The target was the water stress and hypersensitive response domain-containing protein from Cephaloticoccus.

Target sequence: MTLLRSLSLFSILALLGGLSFSGCQTRYKISGIAIAVTDLQPTAASTATGNHRRAVMTLRFFNDNIMPVAFAETKHKLYLEGNYVGLATNRQALGIPPAGNVEREVFVEIEKPQVLRQLAERGLSGPVNYRLVTTMRYRLGNETEHIPVQSRGQIDLTALLR

Starting nanobody (VHH), numbered sequentially rather than by an antibody scheme: QVQLVESGGGLVQAGGSLRLSCAASGITFSDYIMGWYRQAPGKERELVAGIFNLVDEAYYADSVKGRFTISRDNAKNTVYLQMNSLKPEDTAVYYCAAIYGGSGYPAYWGQGTQVTVSS

All structures and changes in binding described here were predicted by a computational model, and none was measured.

## Trial 1: V55→T

The replacement V55→T, in CDR2 of the starting nanobody, lowered predicted affinity. Both valine and threonine lay against target A93, so no lost contact accounted for the result. The two are similar in shape, but threonine has a hydroxyl in place of a methyl group, which may have been less suited to this small nonpolar contact. The starting design remained the template, meaning the best design so far and the basis of the next trial.

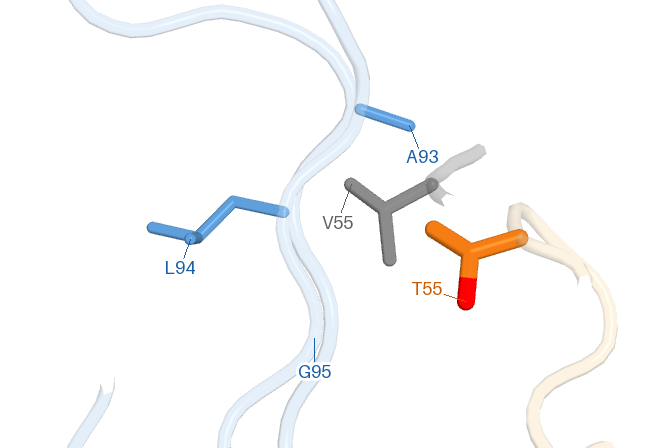
V55→T beside target A93, L94 and G95, with the old side chain in gray, the new one in orange and target residues in blue. Each close-up shows one of several predicted models, with close polar atoms joined by dashes; the discussion ignores those that don't recur across predictions.

## Trial 2: I99→L, S103→T, Y105→I

Three CDR3 replacements, I99→L, S103→T and Y105→I, together gave much higher predicted affinity. Leucine at 99 preserved the contact with target P68. Binder S103 had only grazed target I30 and Y138, whereas threonine, with its extra methyl group, settled against I30. Binder Y105 had lacked a steady partner, and isoleucine made slight contact with target M67.

The pose also shifted. Binder D31 gained a salt bridge with target R139, and binder G102 formed a backbone-to-backbone hydrogen bond with target A70. Binder F52, L54 and Y100 lost their contacts with target P97, A70 and L140, respectively. The gain may have reflected a better seating of the whole loop and could not be assigned to one replacement. All three were carried into the new template.

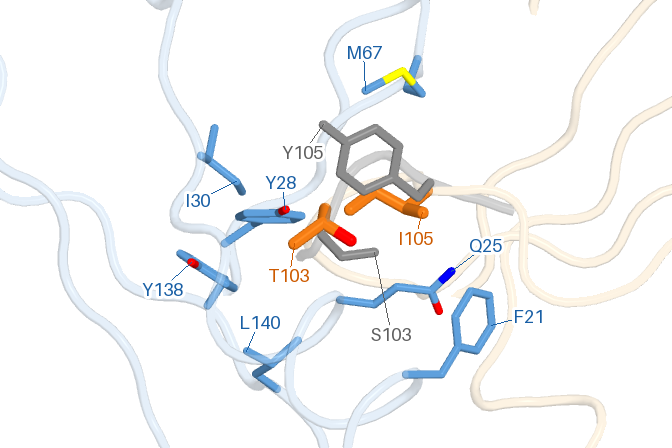
Y105→I and S103→T, with target residues including Y28, I30, M67 and Y138.

## Trial 3: T103→S, I105→Y, P106→A

Restoring two original CDR3 residues with T103→S and I105→Y, while adding P106→A, was computed to be strongly unfavorable. Serine exchanged threonine's packing against target I30 for glancing contacts with Y28, K29, I30 and Y138. Tyrosine at 105 rested on target Y28, and alanine at 106 brushed target M67 as proline had.

Other contacts appeared: binder F52 reached target P97, binder L99 reached target M67, and the backbones of binder G101 and target A70 formed a hydrogen bond. Looser packing at 103 or the loss of proline's rigidity may have outweighed these gains, but the effects were not separated.

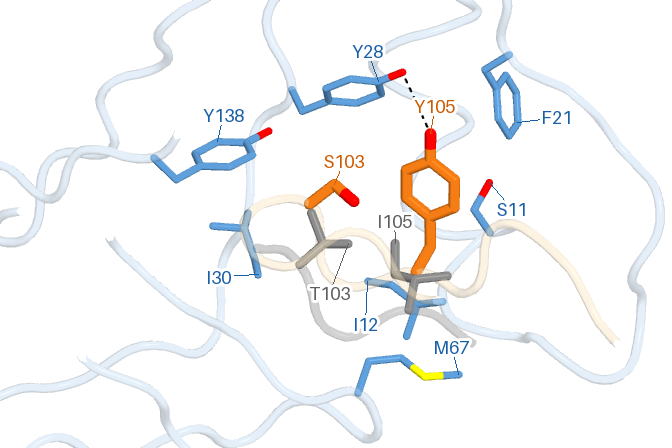
T103→S and I105→Y, with target residues including Y28, I30, M67 and Y138.

## Trial 4: D31→S

Predicted affinity was essentially unchanged by D31→S in CDR1. Aspartate had formed a salt bridge with target R139, while serine made no lasting contact. The bridge therefore appeared to contribute little, as often happens when attraction between charges is offset by the cost of withdrawing them from water. The template kept D31.

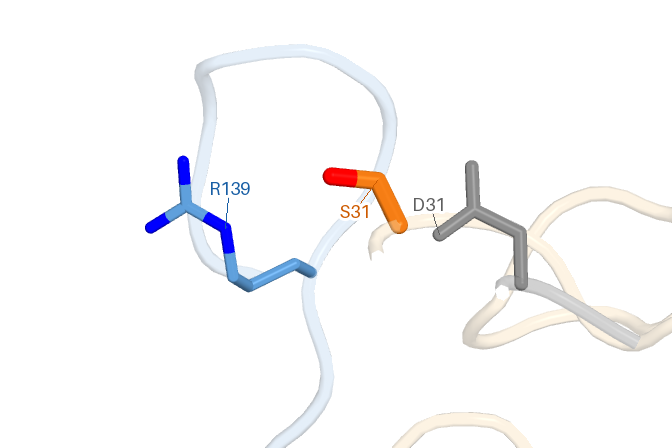
D31→S and target R139.

## Trial 5: F52→T

With F52→T in CDR2, predicted affinity was far lower. The phenylalanine ring had covered target P68, A70, G95 and I96, a nonpolar patch that a short, polar threonine would probably be unable to span. The variant could not be placed reliably on the target, so this explanation rested on the template's contacts alone.

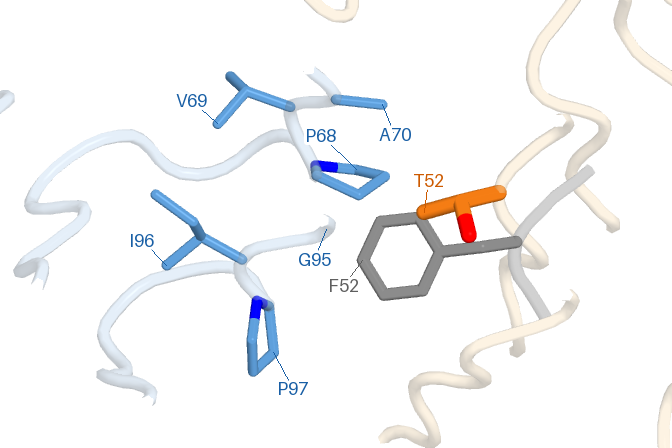
F52→T, with target residues including P68, A70, G95 and I96.

## Trial 6: Y59→F, L99→Y, G102→I

Combining Y59→F in CDR2 with L99→Y and G102→I in CDR3 was computed to be highly unfavorable. In the template, Y59 lay against target P68, P97 and P98, binder L99 also met target P68, and binder G102 made the backbone hydrogen bond to target A70. No dependable pose emerged for the variant. Added bulk at 99 or a branched residue at 102 might have disturbed the loop, although no single cause could be identified.

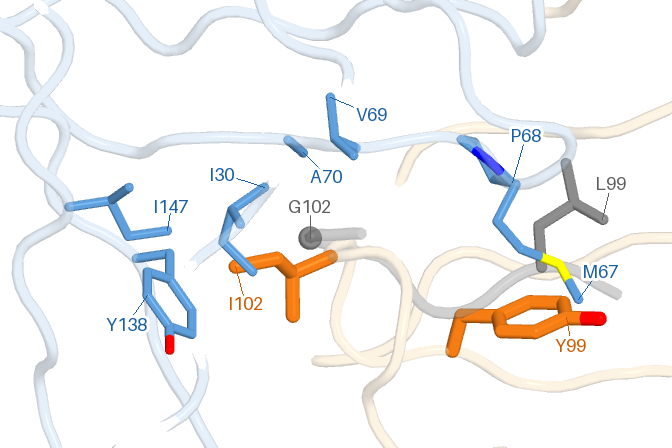
G102→I and L99→Y, with target residues including M67, P68, A70 and Y138.

## Trial 7: I33→F, E57→M, G101→W

One replacement in each CDR, I33→F, E57→M and G101→W, left predicted affinity much lower. Binder I33 had contacted target P68, binder E57 had formed a salt bridge with target R104, and binder G101 had just reached target A70. The new pose was uncertain. Methionine could not have kept the charge pair, and the two large rings may have crowded the interface, but any of the three could have been responsible.

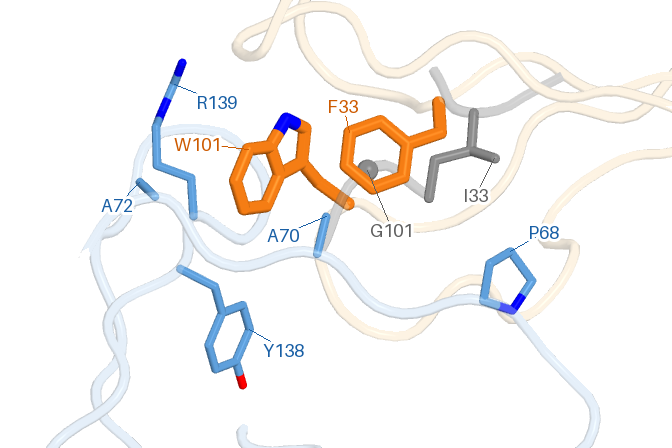
G101→W and I33→F near target P68, A70, A72, Y138 and R139.

## Trial 8: G102→F

The single CDR3 replacement G102→F raised predicted affinity. Phenylalanine retained glycine's backbone hydrogen bond with target A70 and added side-chain packing against target A70, F71, A72, Y138 and R139. The ring probably helped by covering strand surface that glycine had left bare. The salt bridge between binder D31 and target R139 disappeared, a loss that trial 4 suggested would cost little. This variant became the template.

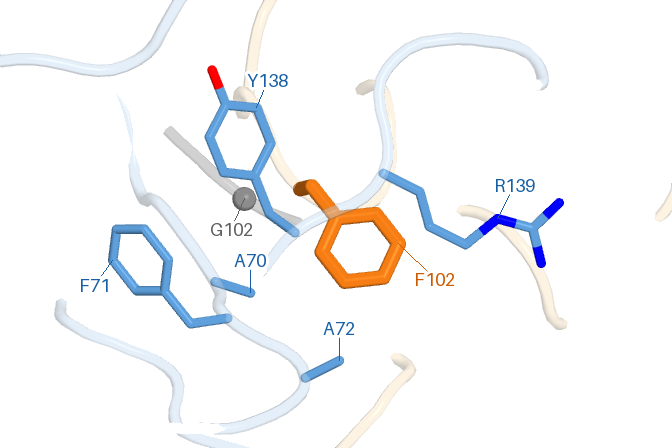
G102→F among target A70, F71, A72, Y138 and R139.

## Trial 9: F52→H, T103→Y, I105→M

Predicted affinity fell sharply when F52→H in CDR2 was combined with T103→Y and I105→M in CDR3. In the current template, T103 and I105 both rested against target Y28, and binder F52 still covered target P68, A70, G95 and I96. The variant's placement was too uncertain for its contacts to be read. A polar histidine suiting that patch poorly would agree with trial 5, although the CDR3 replacements may also have contributed.

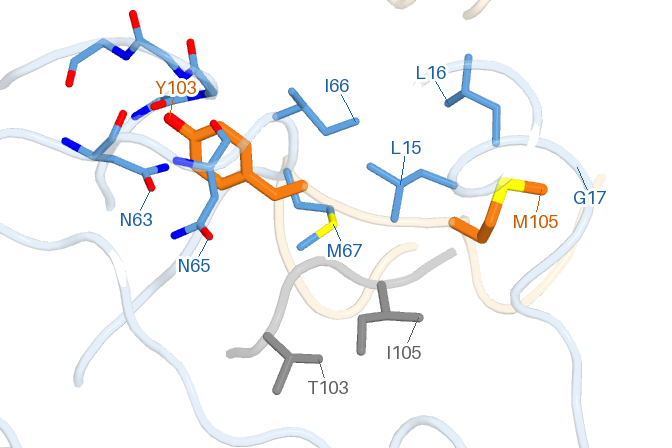
T103→Y and I105→M, with the variant laid onto the template's pose and target residues including L15, L16, M67 and P97.

## Trial 10: Y100→N

Y100→N in CDR3 was computed to be roughly neutral. Tyrosine had leaned on target Q25, in a helix, and asparagine found no stable partner. That contact thus seemed dispensable, in contrast to the aromatic contact at binder position 52. The template retained Y100.

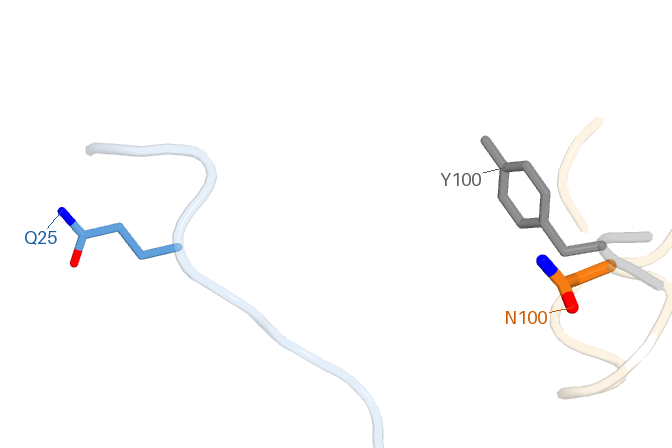
Y100→N and target Q25.

## Trial 11: F102→D

The CDR3 replacement F102→D made predicted affinity far lower. Aspartate kept the backbone hydrogen bond with target A70 and the packing against Y138 and R139, and it added a hydrogen bond to the backbone of target L140. However, packing against target A70, F71 and A72 was lost, as was the contact between binder Y100 and target Q25. Together with trial 8, this suggested that the site rewarded broad nonpolar coverage, for which a negative charge was no substitute even beside an arginine.

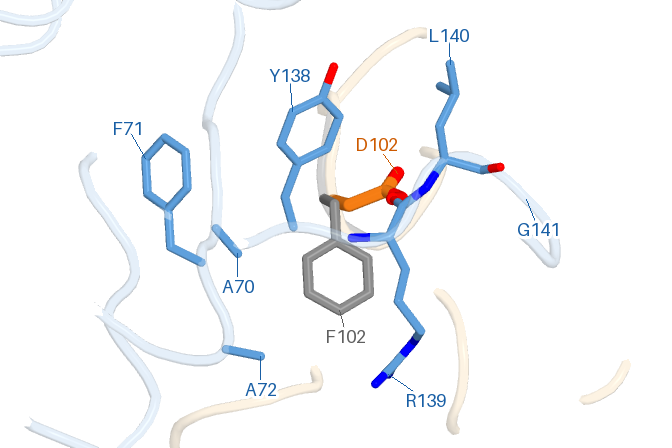
F102→D, with target residues including A70, F71, A72, Y138, R139 and L140.

## Trial 12: I33→R, V55→L, G104→S

The set I33→R, V55→L and G104→S, spanning all three CDRs, was computed to be very unfavorable. Binder I33 and V55 had contacted target P68 and A93, respectively, and binder G104 had shared a backbone hydrogen bond with target P68. Modelling gave no trustworthy arrangement for the variant. A long, charged side chain at a nonpolar contact and reduced backbone freedom at 104 were both plausible causes, but neither was tested alone.

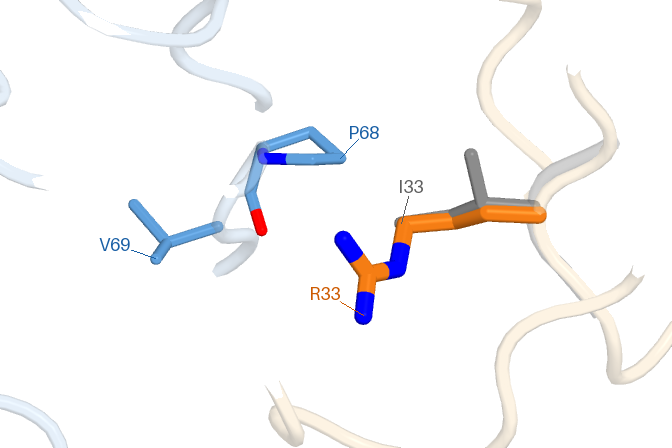
I33→R near target P68 and V69, with the variant laid onto the template's pose.

## Trial 13: I33→M, V55→P, Y59→F

I33→M in CDR1, with V55→P and Y59→F in CDR2, produced much lower predicted affinity. The local contacts did not explain this. Methionine still met target P68, proline kept target A93 and added L94, and phenylalanine retained target P68, P97 and P98. The pose moved, however, separating binder L54 from target A93 and binder Y100 from target Q25. Proline's constrained backbone may have reshaped CDR2, though its role was not isolated.

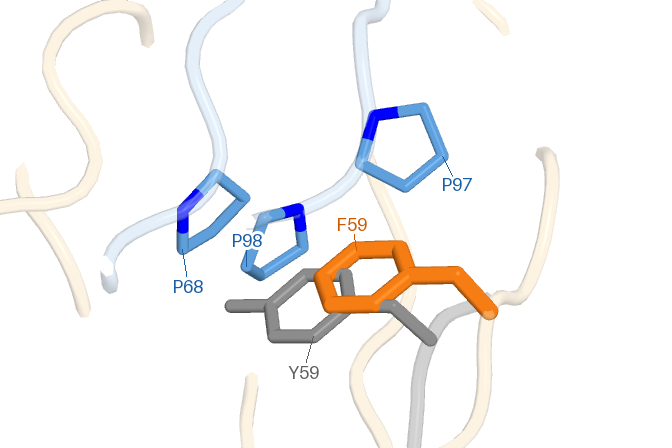
Y59→F beside target P68, P97 and P98.

## Trial 14: V55→A, F102→V, T103→G

Shortening three side chains, through V55→A in CDR2 and F102→V and T103→G in CDR3, greatly lowered predicted affinity. Binder V55 had contacted target A93, binder F102 the patch around target F71 and Y138, and binder T103 target Y28. The smaller residues presumably filled these sites less well, but without a reliable pose the loss could not be traced further.

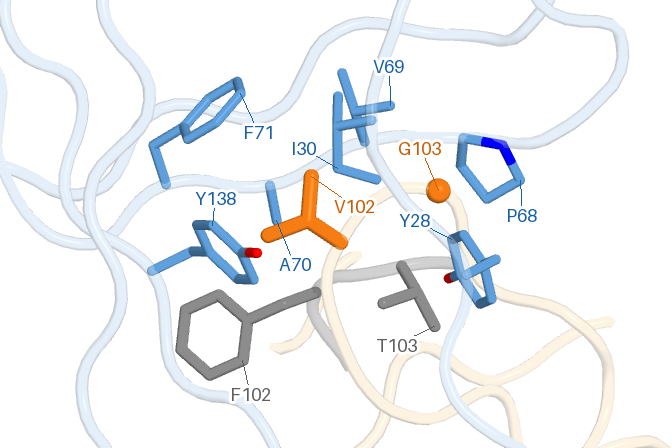
F102→V and T103→G, with target residues including Y28, A70, F71 and Y138.

## Trial 15: Y100→R, F102→V, T103→M

Together, the CDR3 replacements Y100→R, F102→V and T103→M were computed to be strongly unfavorable. In place of tyrosine's contact with target Q25, arginine hydrogen-bonded to target Y138 and the R139 backbone and lay against L140. Valine at 102 contacted target I30 and Y138 but lacked the backbone bond to A70 and most of phenylalanine's packing. Position 103 moved from target Y28 to K29.

In the shifted pose, binder F52 left target P68 and A70 and gained P97, binder L54 moved from target A93 to A70, and binder L99 gained target M67. The new polar contacts apparently did not compensate for the disruption around binder positions 52 and 102, and the template was kept.

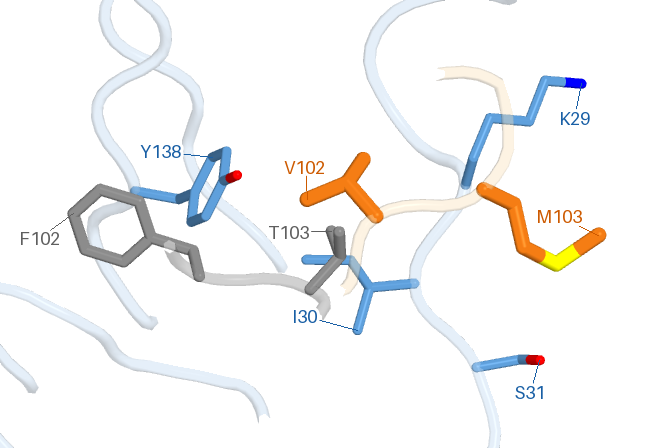
F102→V and T103→M near target K29, I30, S31 and Y138, with the template binder laid onto the new pose.

## Final design

The best design was that of trial 8, which carried I99→L, G102→F, S103→T and Y105→I. Its predicted affinity was much higher than that of the starting nanobody, and its interface was modelled with confidence.

Final sequence: QVQLVESGGGLVQAGGSLRLSCAASGITFSDYIMGWYRQAPGKERELVAGIFNLVDEAYYADSVKGRFTISRDNAKNTVYLQMNSLKPEDTAVYYCAALYGFTGIPAYWGQGTQVTVSS

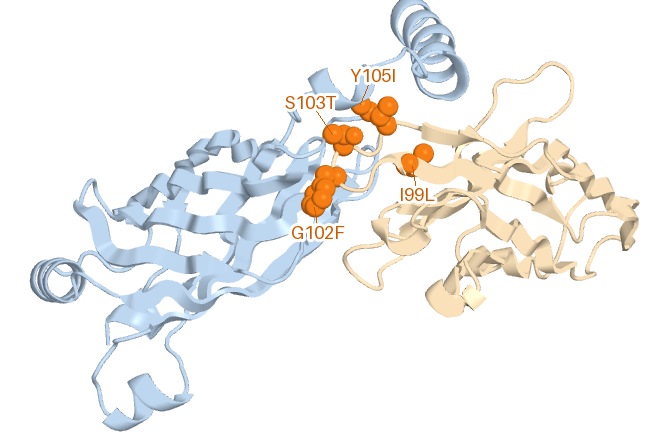
The whole final complex, with the target in pale blue, the binder in pale orange and side chains that differ from the start as orange spheres.

The predictions favored a largely nonpolar interface with phenylalanine at binder positions 52 and 102, the two assignments best supported by single replacements. The first ring covered target P68, A70, G95 and I96, and the second covered target A70, F71, A72, Y138 and R139. Backbone hydrogen bonds joined binder F102 and G104 to target A70 and P68. Binder I33, Y59 and L99 gathered around target P68, and valine was preferred to threonine at 55, beside target A93. Binder L99, T103 and I105 were favored as a group, with the latter two resting on target Y28. Binder E57 paired with target R104, although its contribution was never isolated, while binder positions 31 and 100 tolerated small polar residues.

The predictions argued against small polar or charged side chains in place of either phenylalanine, and against giving up nonpolar packing for extra hydrogen bonds. They also disfavored every combination that altered the CDR2 contact residues along with other positions, even when the local contacts survived.